Target, a bleomycin resistance family protein from Pseudomonadota: MPIALLLRCPDLETVRSHYRDELGFTVTDTAQGTLTAHLQGCSLVFTEQDLWLQPVGCSGTFYLVIDDVEGYYAQIRDKADIAWPLQDMPYGSREFGVRDCNGYHLAFSQHQAGQGAA

Starting design, a 92-residue minibinder: SKLIYDMTEDELKKLFNTVGEDDEDYELLSGLTVESVRKEKLPDPGSVLLTILFRYNGQYILMVFHLKNVTVKQMKKQMRKIKRHIVLVFSN

The site comprised the target's N-terminal segment (Met1 to Leu6), a patch around Gln32, Thr34, Val45 and Thr47, the loop from Gln49 to Gln54, and Phe62. The binder's third strand paired with the N-terminal segment through backbone hydrogen bonds at Tyr60 and Leu62. Its third helix lay against the patch and the loop.

All structures and binding outcomes here were computed by a prediction model, and none was measured experimentally. Each mutant was made from the incumbent, the best binder so far, and compared with it.

## Met63→Asn

Met63, on the binder's third strand, packed against target Leu6, Leu51 and Trp52. The mutant ranked worse, and the model could not place it reliably. A short polar amide was probably a poor partner for these three hydrophobic side chains.

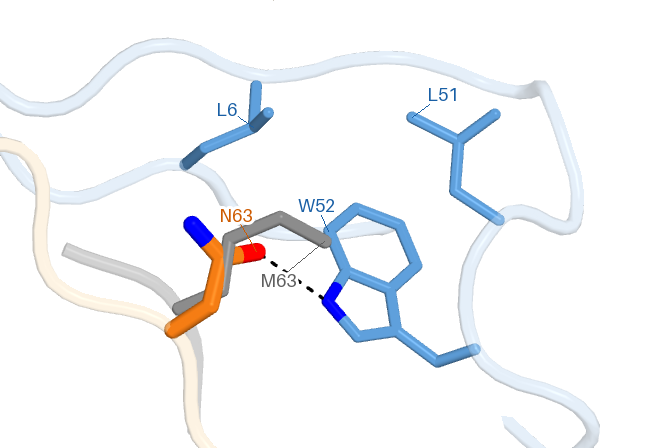
Met63→Asn beside target Leu6, Leu51 and Trp52, with the old side chain gray, the new one orange and target residues blue. Dashes in these pictures mark polar contacts in a single prediction; some don't hold up in repeat predictions, and the text doesn't count them.

## His85→Phe

His85, on the third helix, touched target Leu6 and Leu51 and hydrogen-bonded to Gln49. Predicted affinity was far higher, and this mutant became the incumbent. Phe85 gave up the hydrogen bond but packed against all three residues, plus Thr34 and Thr47. Binder His66 also gained a hydrogen bond to target Ser59. The larger, nonpolar ring likely filled the space between the leucines and threonines better.

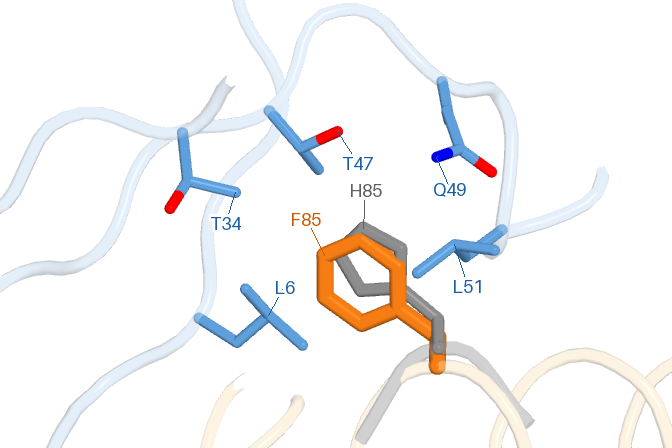
His85→Phe with target Leu6, Thr34, Thr47, Gln49 and Leu51.

## His66→Asn

His66, on the third strand, hydrogen-bonded to target Ser59 and, through backbone, to Gln54. The mutant ranked about level with the incumbent and was not kept. Asn66 only grazed Gln54, Cys58 and Ser59, and binder Gln59 lost contact with target Pro2. These interactions apparently contributed little.

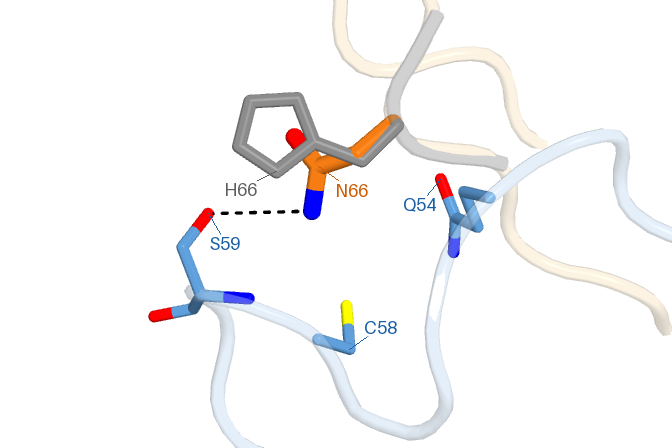
His66→Asn near target Gln54, Cys58 and Ser59.

## Tyr60→Glu

Tyr60 packed on target Met1 and Ile3 and paired with the backbone of Pro2 and Ala4. This mutant scored below the incumbent. Glu60 retained only the Ile3 and Ala4 contacts, while binder Arg55 and Gln59 came away from Met1 and Pro2, respectively. A carboxylate may have been unwelcome beside this largely nonpolar segment.

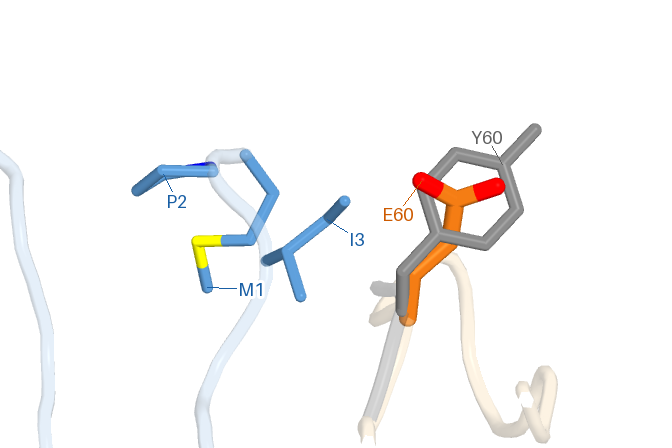
Tyr60→Glu alongside target Met1, Pro2 and Ile3.

## Gln78→His

From the third helix, Gln78 hydrogen-bonded to the backbone of target Asp50 and Leu51 and packed on Leu51 and Leu53. The mutation was computed to be unfavorable. His78 kept the packing but bonded to the backbone of Leu51 and Trp52 instead. Binder Gln59 and His66 lost their contacts with target Pro2 and Ser59. The flexible amide probably matched the loop's backbone better than a rigid ring did.

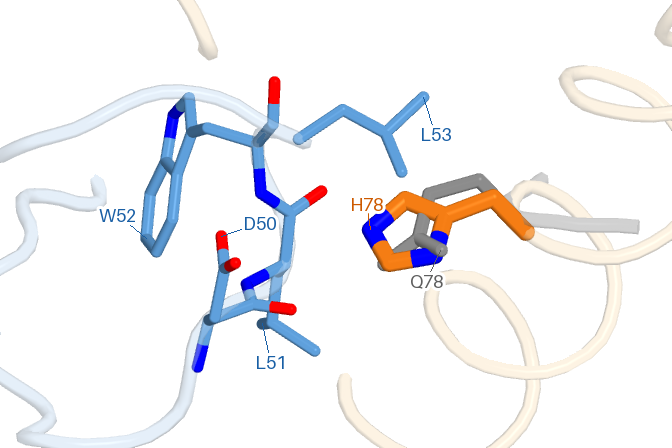
Gln78→His at target Asp50, Leu51, Trp52 and Leu53.

## Ile82→Lys/Leu88→Val

Both positions lay on the third helix, where Ile82 now only brushed target Leu51 and Leu88 rested on Gln32. The double mutant ranked far lower and had no dependable binding pose. Lysine may have put a charge too near Leu51, and valine is a poor helix former, but the two effects could not be separated.

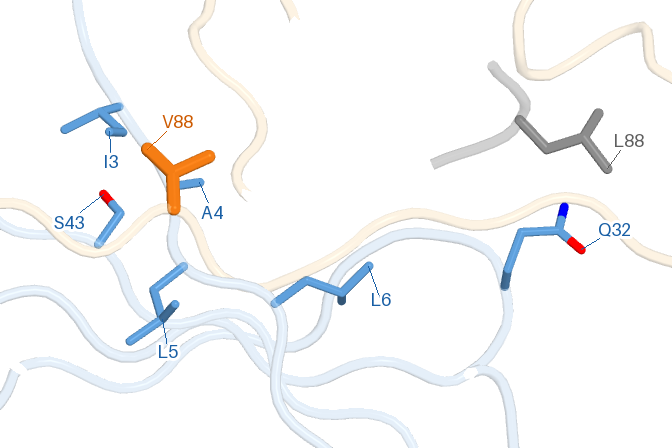
Leu88→Val, overlaid on the incumbent's pose, with target Ile3, Ala4, Leu5, Leu6, Gln32 and Ser43.

## Arg38→Glu

Arg38, on the binder's first strand, had no persistent contact with the target. The mutant ranked better and took over as the incumbent. Glu38 made no lasting contact either, so the contacts did not explain the gain.

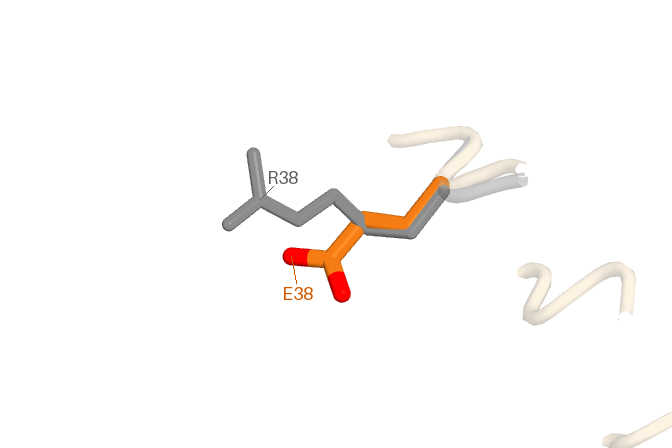
Arg38→Glu, with no target residue close enough to draw.

## Phe65→Leu

Phe65, on the third strand, packed against target Trp52. With leucine there, predicted affinity was far lower. Leu65 still touched Trp52, but binder Ile61 lost target Leu6 and binder Met63 lost target Leu51. The phenyl ring's shape seemed to help seat the whole strand.

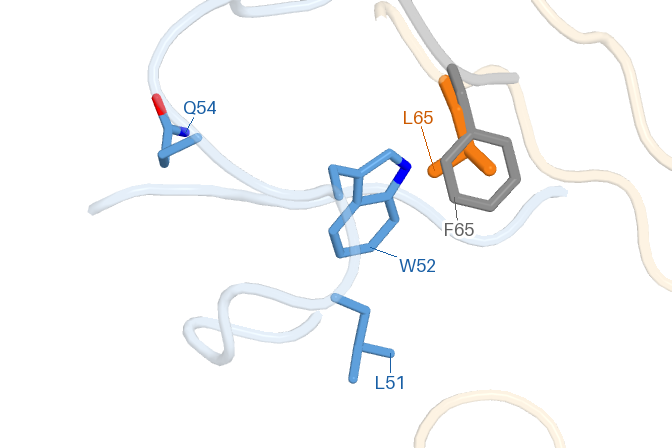
Phe65→Leu with target Leu51, Trp52 and Gln54.

## Gln59→Met/Leu88→Ile

In the incumbent, Gln59 on the third strand hydrogen-bonded to the backbone of target Pro2, and Leu88 touched target Gln32. The pair scored below the incumbent. Met59 packed on Pro2 without the hydrogen bond, and Ile88 stayed on Gln32. Either the missing bond or a β-branched residue in the helix could have been responsible.

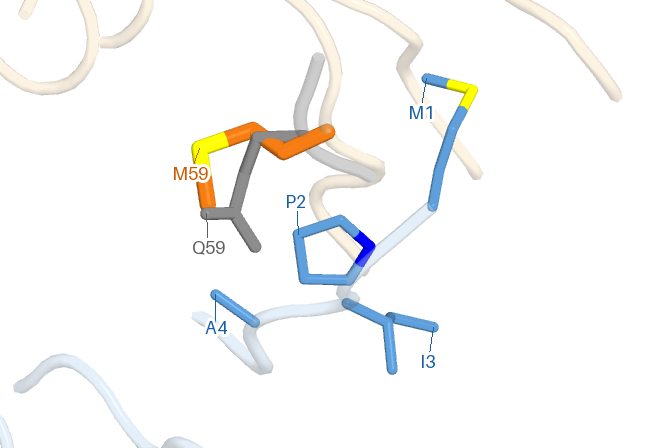
Gln59→Met near target Met1, Pro2, Ile3 and Ala4.

## Met63→Ile

Met63 bridged target Leu6, Leu51 and Trp52. The isoleucine mutant ranked far worse. Ile63 reached Leu6 and Trp52 but not Leu51, while binder Ile61 and Lys81 lost target Leu6 and Leu51, respectively. Together with the asparagine result, this suggested that the position needed methionine's length and flexibility as well as its hydrophobicity.

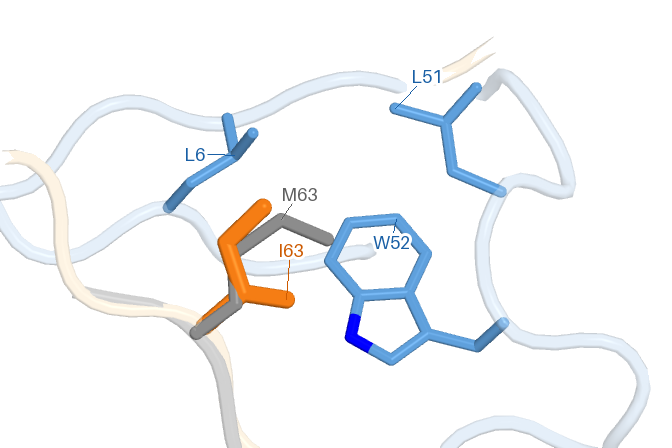
Met63→Ile among target Leu6, Leu51 and Trp52.

## Ile82→Gln

Ile82 made only glancing contact with target Leu51. Glutamine was computed to be unfavorable, even though it packed on Leu51 and hydrogen-bonded to its backbone. Binder Lys81 lost its own contact with that leucine. The new bond may not have repaid the cost of partly burying a polar group.

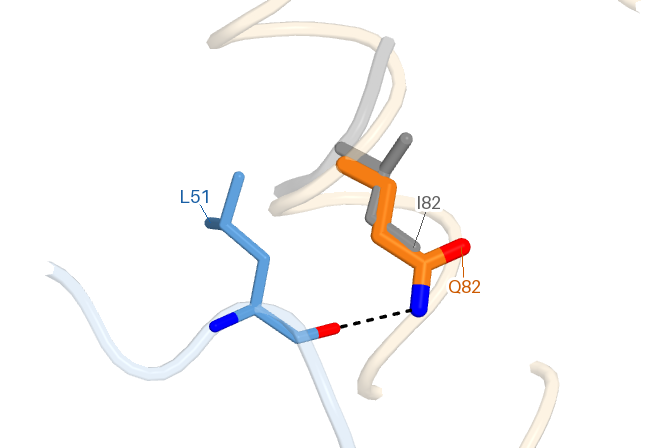
Ile82→Gln next to target Leu51.

## Phe85→Tyr

Phe85 sat among target Leu6, Thr34, Thr47, Gln49 and Leu51. Predicted affinity was essentially unchanged, so phenylalanine stayed. Tyr85 added a hydrogen bond to Thr47 but lost Leu6, and binder Val89 picked up target Thr34. The gains and the loss plausibly canceled, with either six-membered ring suiting the pocket.

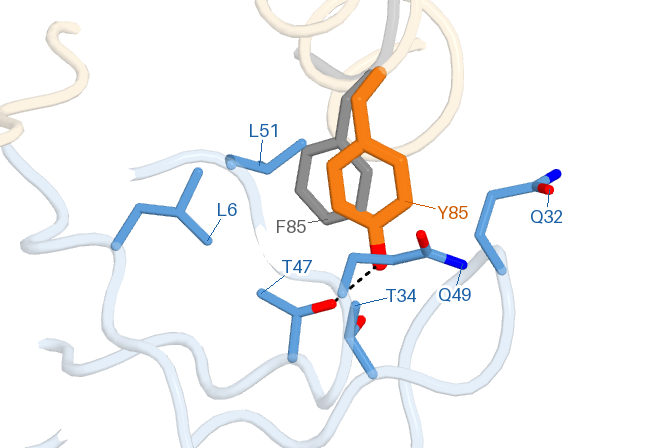
Phe85→Tyr with target Leu6, Gln32, Thr34, Thr47, Gln49 and Leu51.

## Tyr60→Ala

Tyr60 covered target Met1 and Ile3, with backbone bonds to Pro2 and Ala4. The mutant scored on a par with the incumbent and was not carried forward. Ala60 held the same Ile3 and Ala4 contacts as Glu60 had, and binder Gln59 gained contact with target Met1. The ring thus appeared dispensable, which pointed to charge as the likelier problem with glutamate.

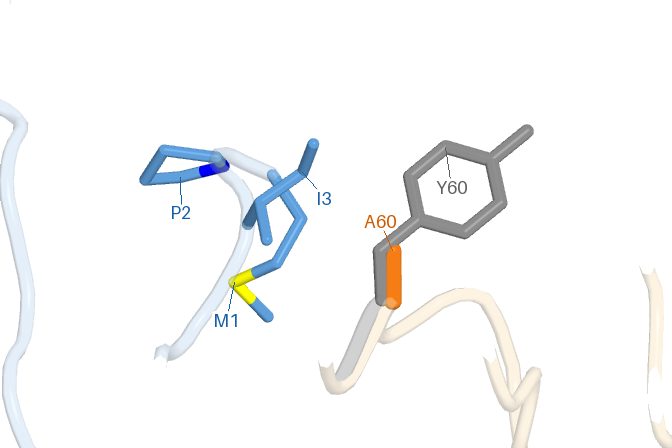
Tyr60→Ala beside target Met1, Pro2 and Ile3.

## Tyr60→Trp/Phe65→Tyr

On the third strand, Tyr60 lay along target Met1 to Ala4 and Phe65 met target Trp52. This mutant ranked far lower, and the model found no convincing placement for it. Either enlarged side chain might have crowded the interface, but neither was tested alone.

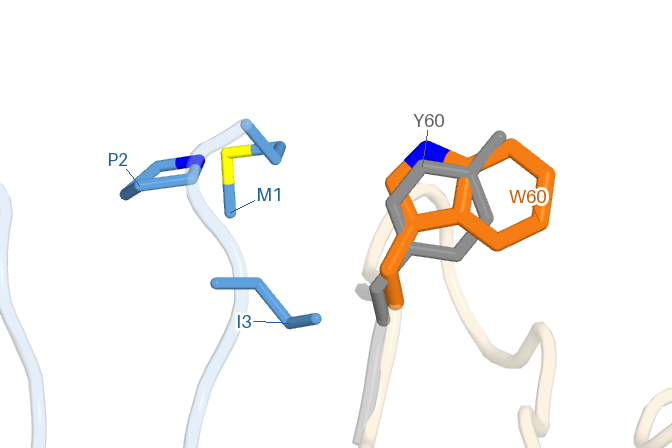
Tyr60→Trp with target Met1, Pro2 and Ile3.

## Phe65→Trp/Val89→Ala

Phe65 contacted target Trp52, and Val89, on the third helix, contacted target Gln32. The combination scored far below the incumbent. Both contacts survived, Trp65 added a hydrogen bond to the Trp52 backbone, and binder Leu62 gained target Ile3. However, binder Met63 lost target Leu51, as it had with Leu65. That hinted at a strict shape requirement at position 65, although Ala89 may have contributed.

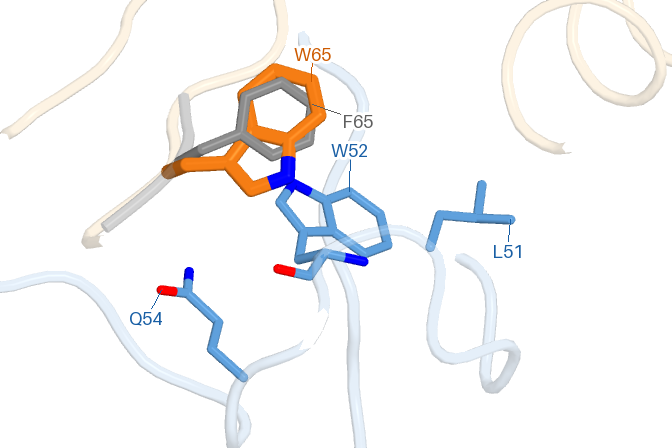
Phe65→Trp against target Leu51, Trp52 and Gln54.

## Lys41→Pro/Leu88→Asn

Lys41, on the first strand, made no consistent target contact, while Leu88 packed on target Gln32. The mutant ranked higher and became the incumbent. Pro41 likewise lacked steady contact, and Asn88 still packed on Gln32. An amide might suit that polar neighbor, or proline might stiffen the binder, but the contacts did not explain the gain and neither mutation was isolated.

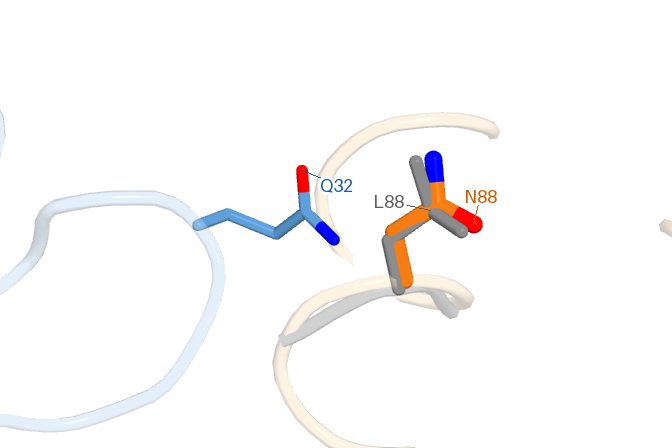
Leu88→Asn beside target Gln32.

## The resulting design

The best design overall carried Arg38→Glu/Lys41→Pro/His85→Phe/Leu88→Asn. It ranked far better than the start, and its interface was predicted with confidence.

Final sequence: SKLIYDMTEDELKKLFNTVGEDDEDYELLSGLTVESVEKEPLPDPGSVLLTILFRYNGQYILMVFHLKNVTVKQMKKQMRKIKRFIVNVFSN

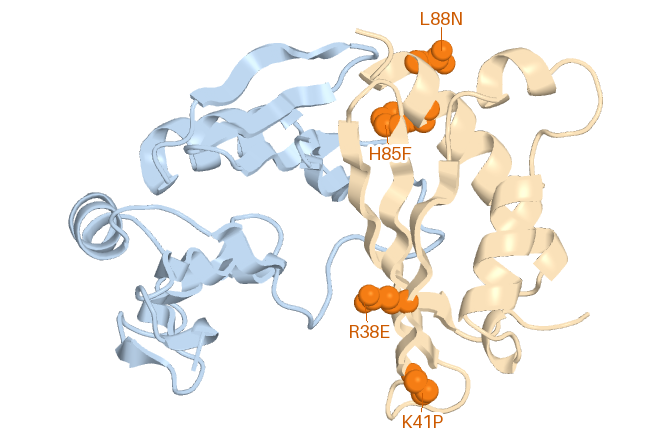
The whole final complex, with the target pale blue, the binder pale orange and side chains that differ from the start as orange spheres.

## What the target wants

The predictions favored a binder strand paired with target Pro2, Ala4 and Leu6 through positions 60 and 62, and hydrophobic packing around target Leu6, Leu51 and Trp52. That packing was best served by long, flexible methionine at binder position 63, phenylalanine at 65, and phenylalanine or tyrosine at 85. Glutamine was preferred at 78 for bonding to the target loop's backbone, and nonpolar isoleucine at 82.

The edges were more tolerant. Position 60 accepted alanine, 66 accepted asparagine, and the favored design had asparagine at 88, with Glu38 and Pro41 outside the interface.

The predictions argued against shorter side chains at 63, replacing Phe65, glutamate at 60, histidine at 78 or 85, and polar residues at 82. Above all, they favored keeping the packing on target Leu51 intact, and an added hydrogen bond did not appear to compensate for disturbing it.